The target is the signal recognition particle 19 kDa protein from a Candidatus Bathyarchaeota archaeon.

Target sequence: MGLKRPNRQIIWPSNIDSTKTRLQGRKIPLPRAIRQPSLKEVVEAARALELDPQPTEKAAKPGTTWDKTGYIEIKKTGSKIQTLKGIAGEVAKIRQRQIPPPPIQAKKR

Starting nanobody binder, numbered sequentially rather than by an antibody scheme: EVQLVESGGGVVQPGGSLRLSCVASRIIDDDSTFAWYRQTPGNQRDWLATIINIDATNYADSVKGRFTVSRDNAKNTVYLQMNSLRPEDTALYYCRDHHYDYWGQGTLVTVSS

This is the structural model for those sequences.
């Protein structure tokens, strides 16, 4: 683990990754999780939520030393699980902006 | 599109309180993210507070302890309760819908001694 500071918490991309089991570090339900989130996306999401992210690249969680995703240190804002859900939602929003919206489908009248 | 209408601004003496409202034209829920900002002439908008979801809120240091963000989903409304107001809180206050990246028109708060 990295250094802990008062009022800060560490977030790993695996915490919100739908391709990881809970043993591998996922901490939110699969419907809320993000497929293979990058550290860059997690940083961007945290910054958008004003969580003051401080990234450390190429770090690996203890127990998965081959998976050098990096992590971020952010402000504490309530429960970690709710904060992770917020970050995951923001990553989803970031990805949606990068994909043209689909044609509007309406019921045929 | 999503429209946001802020209200509740006005003139108040130092030490006073105001509650700002932001009414959204969409249904909001516990997972909706909204934020409050303020702006003085010639300056960038300053972030004040975010309500990330039901349980997670985040405040700028300058307002922590004095301002509280909350929501009433039944009314599609987000609130900013401002207590212990100071002259430096005078600004145009904006609500932002983080999900769709929409902004309101702003509501003016003037704190005059």
């Amino acid at each position: 683990m990295g250094l802990k500071r008062p009022n800060r918490q560490i977030i790993w991309p695996s915490n919100i990754d739908s391709t990881k089991t809970r043993l591998q570090g996922r901490k939110i339900p699969l419907p809320r999780a993000i497929r293979q989130p990058s550290l860059k996306e997690v940083v961007e999401a945290a910054r958008a939520l004003e969580l003051d992210p401080q990234p450390t690249e190429k770090a690996a969680k203890p127990g998965t030393t081959w998976d050098k995703t990096g992590y971020i240190e952010i402000k504490k804002t309530g429960s970690k699980i709710q904060t992770l859900k917020g970050i995951a939602g923001e990553v989803a929003k970031i990805r949606q902006r990068q994909i043209p919206p689909p044609p509007i489908q309406a019921k045929k009248r | 599109e999503v429209q946001l209408v802020e209200s509740g601004g006005g003139v108040v003496q130092p030490g006073g309180s105001l509650r700002l409202s932001c009414v959204a034209s969409r249904i909001i829920d516990d997972d909706s993210t909204f934020a409050w900002y303020r702006q003085t002439p010639g300056n960038q908008r300053d972030w004040l507070a975010t309500i990330i979801n039901i349980d997670a809120t985040n405040y700028a240091d300058s307002v922590k302890g004095r301002f509280t963000v909350s929501r009433d989903n039944a009314k599609n409304t987000v609130y900013l309760q401002m207590n212990s107001l100071r002259p430096e809180d005078t600004a145009l206050y904006y609500c932002r819908d983080h999900h769709y990246d929409y902004w309101g028109q702003g509501t003016l708060v003037t704190v005059s001694s």

All structures and binding outcomes here are computed predictions, not laboratory measurements.

## Mutant 1: I54P

The binder's I54, in CDR2, just grazes target Q82. Is I54P predicted to help binding, hinder it, or neither?

Result: A major hindrance, in the model. The mutant finds no reliable binding position. Proline restricts the backbone and removes its NH, so it may disturb the shape of the loop. The starting design remains the incumbent, the best so far.

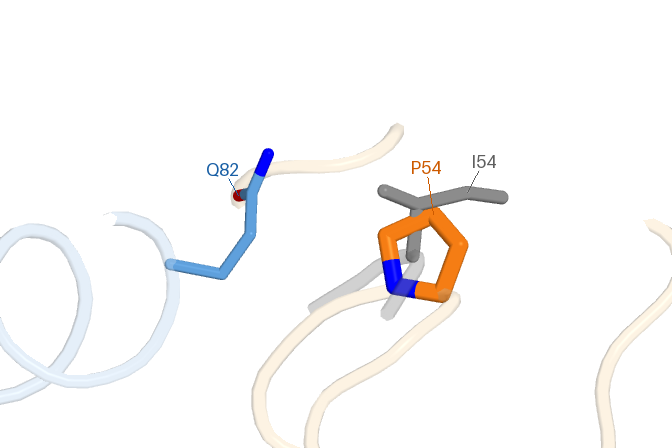
I54P beside target Q82, with the old side chain gray, the new one orange and target residues blue. Throughout, dashed lines are the polar contacts of just the one model drawn; the discussion ignores those that don't recur across predictions.

## Mutant 2: D55T

Binder D55, also in CDR2, rests against target Q82. Should D55T go into an affinity-maturation round?

Result: Optional; predicted binding is about the same. Threonine only brushes target T77, S79 and Q82, while binder N58 loses its hold on target L49, K75 and T77. The aspartate's charge seems dispensable. The incumbent stays.

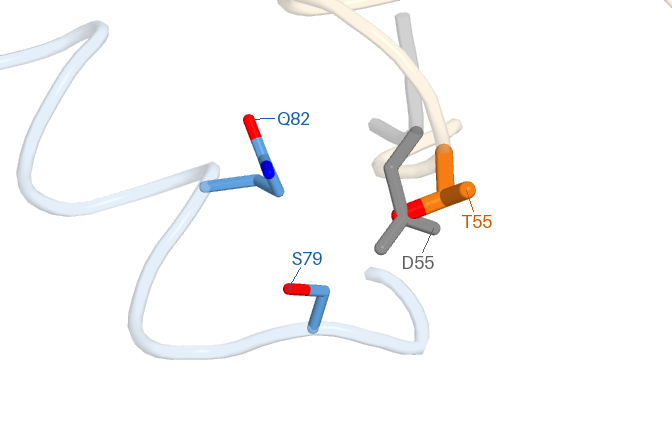
D55T with target S79 and Q82.

## Mutant 3: I54P and T57R

Binder I54 lightly touches target Q82, and its CDR2 neighbor T57 makes a backbone-to-backbone hydrogen bond with target T77. Any predicted binding penalty from I54P with T57R?

Result: Yes, a penalty, though milder than the one computed for I54P alone. R57 keeps the backbone bond, but the binder shifts and P54 has no lasting contact. Proline is the likelier culprit, given its earlier showing. The pair is dropped.

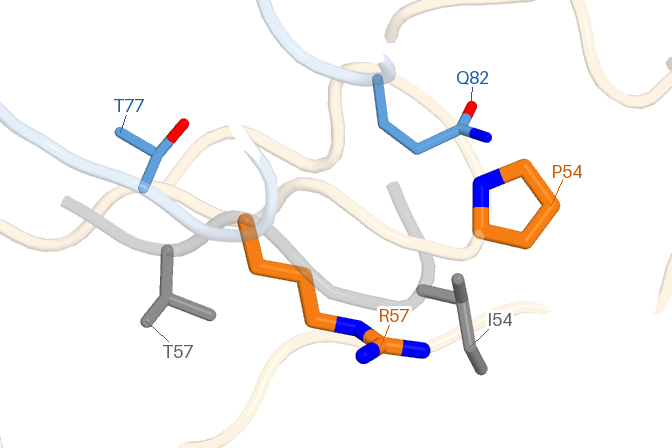
T57R and I54P with target T77 and Q82.

## Mutant 4: T57R and H99N

Binder T57 bonds to target T77 through the backbone, while H99, in CDR3, skims target K93. What happens to predicted affinity when T57R and H99N are introduced?

Result: Predicted affinity rises. R57 and N99 keep much the same contacts as their predecessors, and binder D101 gains a salt bridge with target K93. That charge pair may explain the gain, but neither mutation can be credited separately. Both are carried forward in the new incumbent.

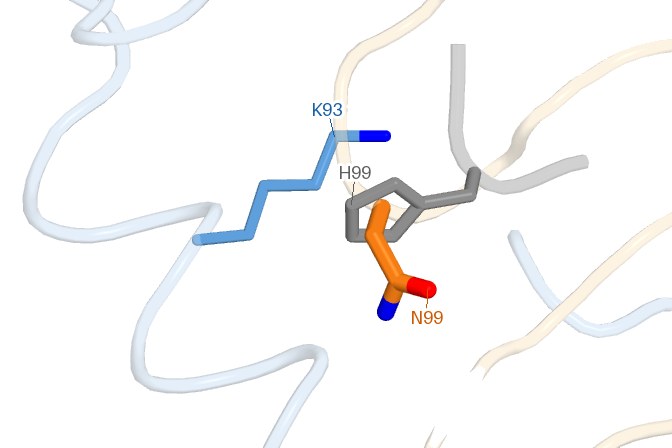
H99N with target K93.

## Mutant 5: Y59M and D101Y

In the binder, the backbone of CDR2's Y59 hydrogen-bonds to target K75, and CDR3's D101 pairs with target K93. With Y59M and D101Y, does the modelled binder become less sticky?

Result: Yes, it is predicted to be less sticky. M59 preserves the backbone bond, but Y101 gives up the salt bridge and only grazes target E90. The binder moves, and its I54, which packs against target Q82 in the incumbent, loses that contact. Losing the charge pair is a plausible cause, though Y59M may contribute. Neither is kept.

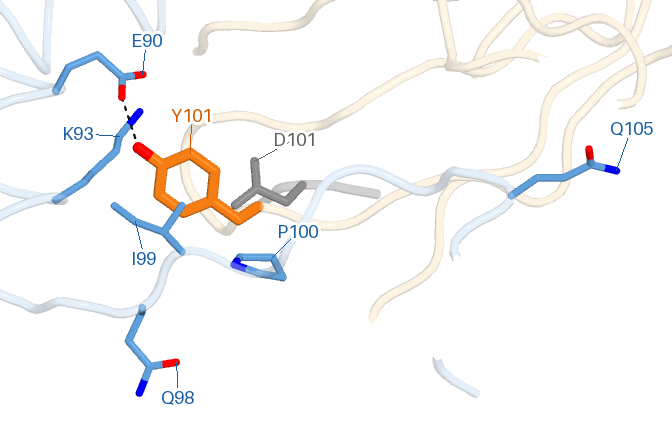
D101Y with target E90, K93, Q98, I99, P100 and Q105.

## Mutant 6: I54N

Binder I54 leans on target Q82. Does I54N represent an improvement in predicted binding?

Result: No; modelled binding is neither better nor worse. Asparagine packs against Q82 too, suggesting that this spot need not be hydrophobic. Binder D55 lets go of Q82, and binder N58 trades packing on target T77 for K75. The incumbent keeps its isoleucine.

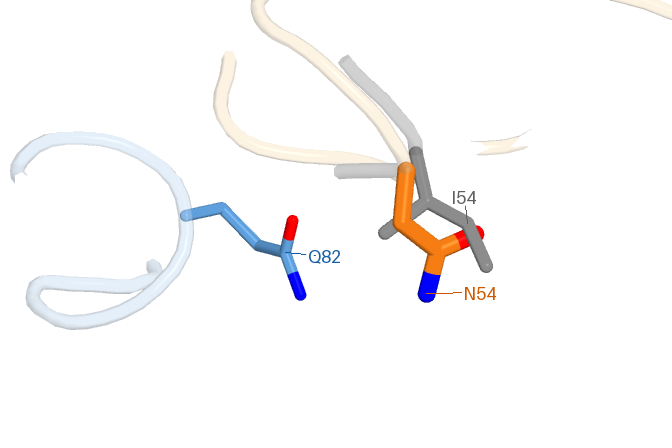
I54N with target Q82.

## Mutant 7: N53S and D101L

Binder N53, in CDR2, packs against target Q82 and hydrogen-bonds to its backbone, while binder D101 forms the salt bridge with target K93. What is the predicted verdict on N53S with D101L: help, hindrance or neither?

Result: A large hindrance to computed binding. Serine keeps the packing but loses the hydrogen bond, and leucine merely brushes target R97. As the binder shifts, its H98 stops packing on target A48 and E90, although its D31 settles against target R32. The missing salt bridge is again a suspect, but the two mutations cannot be separated. Both are discarded.

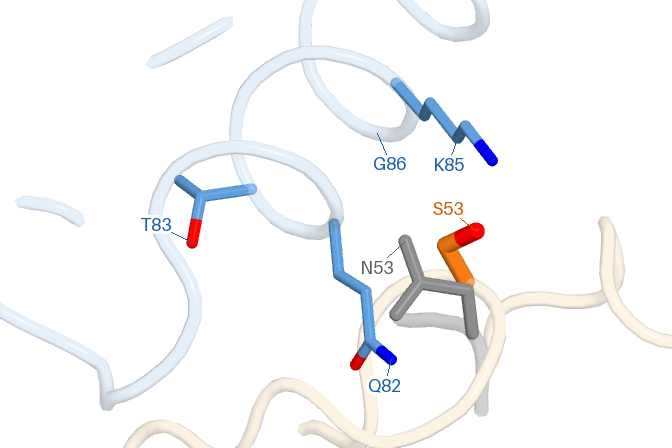
N53S with target Q82, T83, K85 and G86.

## Mutant 8: D55T

Binder D55 still rests on target Q82, now in a design carrying R57 and N99. Does D55T belong in affinity maturation on this background?

Result: It is optional, with binding expected to stay about level. Threonine skims target T77, S79 and Q82, and the binder repositions. Its I52 and N58 gain packing on target L51 and K75 respectively, while N58 loses target L49 and T77, and binder H98 stops packing on target E90. These changes may roughly cancel. The incumbent stands.

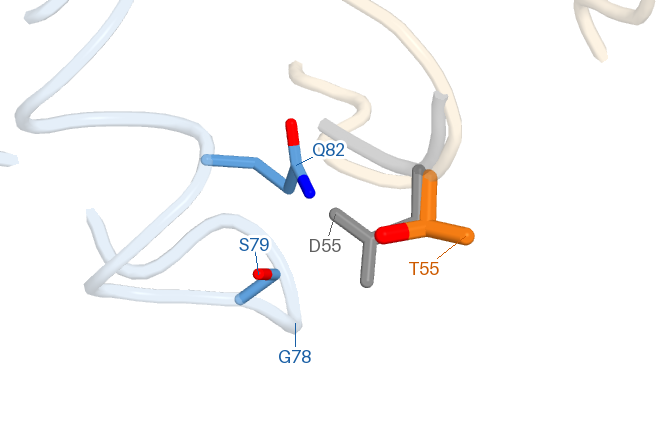
D55T with target G78, S79 and Q82.

## Mutant 9: D55L and D101E

The binder's D55 lies against target Q82, and its D101 pairs with target K93. Is a binding penalty expected from D55L with D101E?

Result: Yes, a heavy predicted penalty. Leucine makes only glancing contacts, and glutamate, despite retaining the negative charge, finds no stable partner. The binder shifts, its Y37 gains a hydrogen bond to target E50, and its N58 loses target L49 and T77. Side-chain length may matter as well as charge at 101, though D55L could share the blame. Neither goes forward.

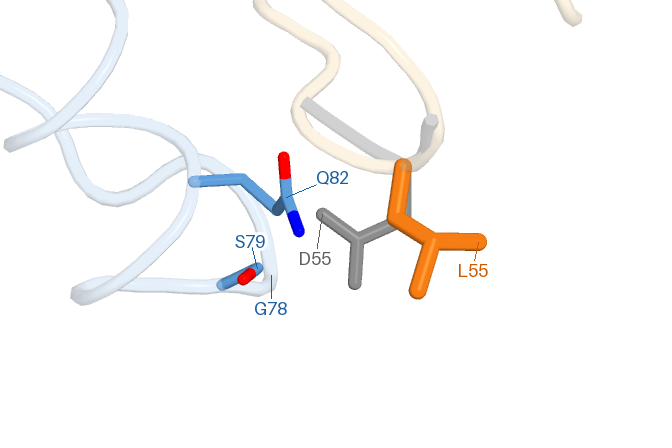
D55L with target G78, S79 and Q82.

## Mutant 10: H98F

Binder H98, in CDR3, packs against target A48, L49 and E90. It also hydrogen-bonds to E90 and, through its backbone, to target K93. How does computed affinity respond to H98F?

Result: Computed affinity falls sharply, and no dependable binding arrangement emerges. Phenylalanine keeps a flat ring but is bulkier and lacks histidine's hydrogen-bonding nitrogens. This partly greasy, partly acidic site probably needs both packing and polarity. Histidine stays.

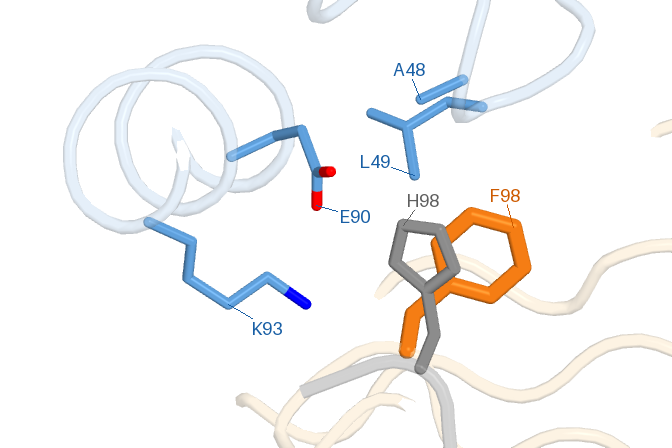
H98F with target A48, L49, E90 and K93.

## Mutant 11: A56T

Binder A56, in CDR2, sits in light contact with target T77, G78 and T83. Does A56T make the binder less sticky in the model?

Result: Yes, much less sticky by prediction. Threonine packs onto T77 and the binder shifts. Binder H98 gains a hydrogen bond to the backbone of target A48 but stops packing on target E90, and binder D55 loses target Q82. The branched side chain may be too big for the space alanine occupies. It is not kept.

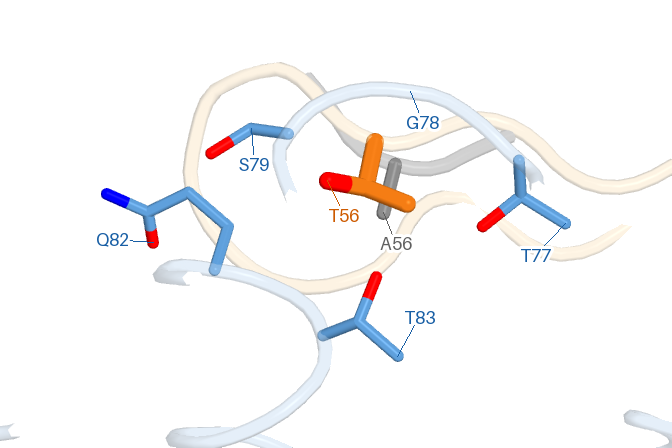
A56T with target T77, G78, S79, Q82 and T83.

## Mutant 12: N53G

Binder N53 packs on target Q82 and hydrogen-bonds to its backbone. Is N53G an improvement in modelled binding?

Result: Yes, a predicted improvement. Glycine hardly touches Q82, but the binder resettles and the backbone of its I54 now hydrogen-bonds to that residue. This comes despite binder D55 losing its packing on Q82 and binder N58 losing target L49 and T77. Glycine's small size and flexibility may let the loop adopt a better fit. N53G joins T57R and H99N in the incumbent.

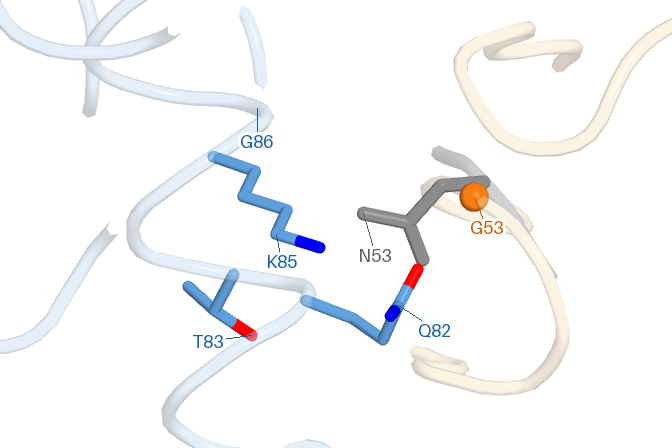
N53G with target Q82, T83, K85 and G86.

## Mutant 13: I52N and N99Y

Binder I52, in CDR2, nestles against target L49 and L51, while binder N99 just reaches target K93. Would I52N with N99Y be expected to help binding, hinder it, or do neither?

Result: A severe hindrance is predicted, with no convincing placement on the target. A polar asparagine is probably a poor partner for two leucines, but the bulky tyrosine may also interfere. The incumbent is unchanged.

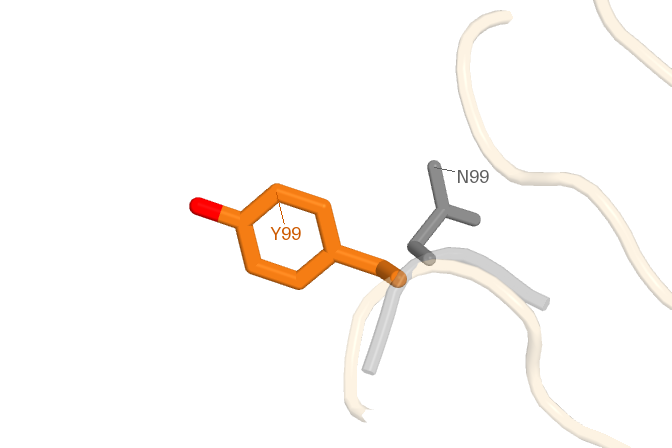
N99Y laid onto the earlier design's pose, with no target residue near enough to draw.

## Mutant 14: N58D

Binder N58, in CDR2, hydrogen-bonds to the backbone of target E50 and packs against target L51 and K75. Should N58D enter the affinity-maturation round?

Result: No; it is predicted to undermine binding badly. Aspartate forms a salt bridge with K75 and packs on K75 and target T77, but the E50 bond and L51 packing disappear. Unlike asparagine, a charged aspartate cannot donate a hydrogen bond to a backbone carbonyl, and it may be repelled by the acidic E50. The new salt bridge apparently cannot compensate, so N58 stays.

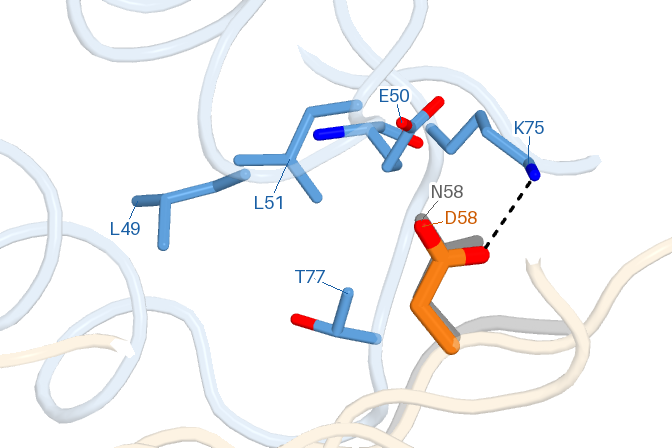
N58D with target L49, E50, L51, K75 and T77.

## Mutant 15: D55T

With glycine at 53, binder D55 only brushes target T77, S79 and Q82. Does D55T carry a computed binding penalty here?

Result: None is predicted, and no bonus either. Threonine hydrogen-bonds to Q82 through both its backbone and its side chain, so the contacts alone do not explain the flat outcome. Perhaps those bonds merely replace ones made with water. The incumbent retains D55.

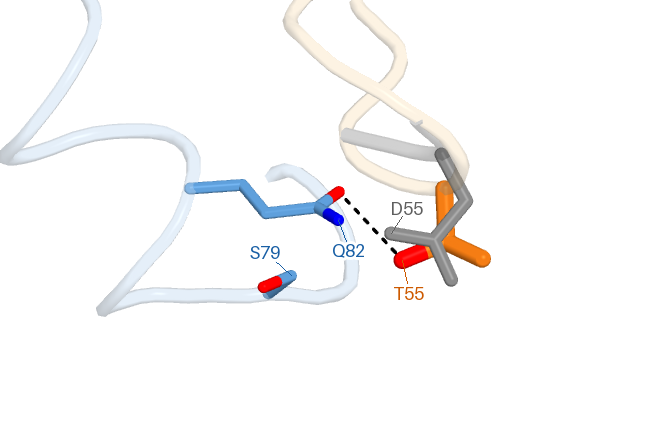
D55T with target S79 and Q82.

## Mutant 16: D30N

Binder D30, in CDR1, makes only a faint contact with target Q82. What does D30N do to predicted affinity?

Result: Predicted affinity holds steady. Asparagine is just as loosely engaged, suggesting that the charge at this peripheral position matters little. Binder D101 picks up a salt bridge with target R97, without evident benefit. The mutation is not adopted.

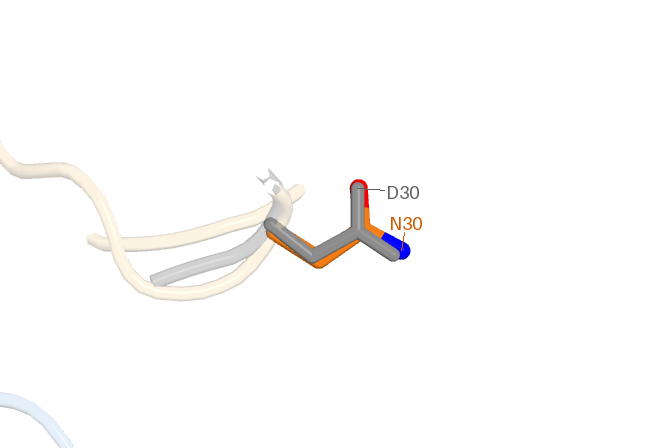
D30N, with no target residue close enough to be shown.

## Mutant 17: A56T

In the glycine-bearing loop, binder A56 lightly touches target T77, S79, Q82 and T83. Is the binder expected to lose stickiness with A56T in this setting?

Result: Yes, the modelled loss is large. Threonine packs against target T77 and G78, binder N58 regains target L49 and T77, and binder H98 bonds to the backbone of target A48. These added contacts do not account for the drop. Crowding against the target loop is a plausible reason on both backgrounds. Alanine stays.

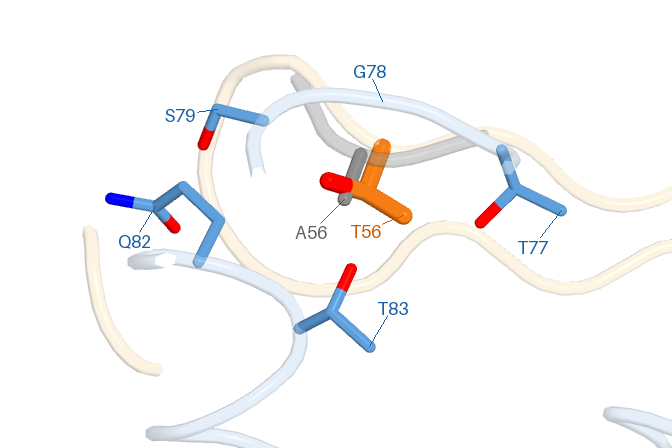
A56T with target T77, G78, S79, Q82 and T83.

## Mutant 18: I54G

Binder I54 packs on target Q82 and hydrogen-bonds to it through the backbone. Does I54G improve computed binding?

Result: No, it is a predicted regression. Glycine loses both interactions and only grazes Q82. Since asparagine was tolerated earlier, the position seems to need a side chain that can rest on Q82, and a second consecutive glycine may leave the loop too floppy. The incumbent holds.

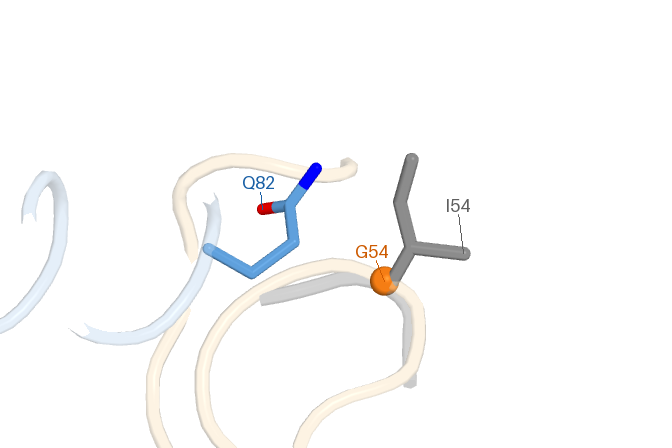
I54G with target Q82.

## What this target wants

The best design is mutant 12, carrying N53G, T57R and H99N. It is predicted to bind far better than the starting nanobody, with a well-defined modelled interface.

Final sequence: EVQLVESGGGVVQPGGSLRLSCVASRIIDDDSTFAWYRQTPGNQRDWLATIIGIDARNYADSVKGRFTVSRDNAKNTVYLQMNSLRPEDTALYYCRDHNYDYWGQGTLVTVSS

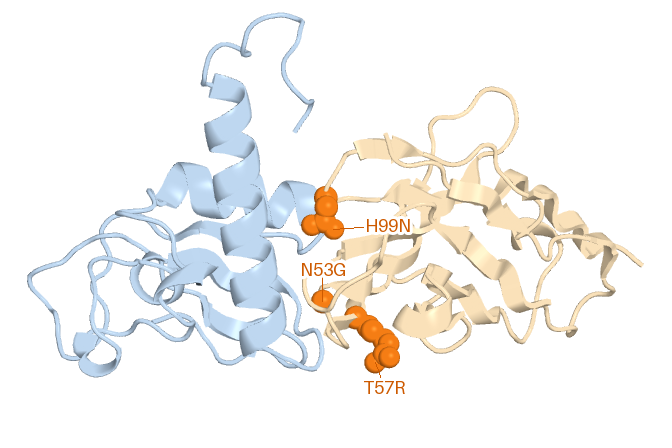
The final complex, with the target pale blue, the binder pale orange and side chains that differ from the start as orange spheres.

In the binder's CDR2, the predictions favor glycine at 53, a side chain at 54 that packs on target Q82, and a small alanine at 56. They favor a neutral hydrogen-bond donor at 58, where asparagine reaches the backbone of target E50. Binder I52 supplies hydrophobic packing on target L49 and L51, though it was never changed alone. Binder positions 57 and 59 hold target T77 and K75 through backbone bonds that survived the substitutions tried.

In CDR3, the predictions favor histidine at 98, whose polar ring fits against target A48 and L49 while bonding to E90. They also lean toward aspartate at 101 to pair with target K93: every replacement accompanied weaker predicted binding, though always alongside another mutation. Binder D31 forms a salt bridge with target R32 and framework W47 packs on target E50, but neither was varied. Nor was binder R96, whose positive charge sits near target K93.

The predictions tolerate asparagine at binder position 30 and threonine at 55. They argue against proline or glycine at 54, threonine at 56, aspartate at 58 and phenylalanine at 98, even where the substitution adds a contact that looks attractive.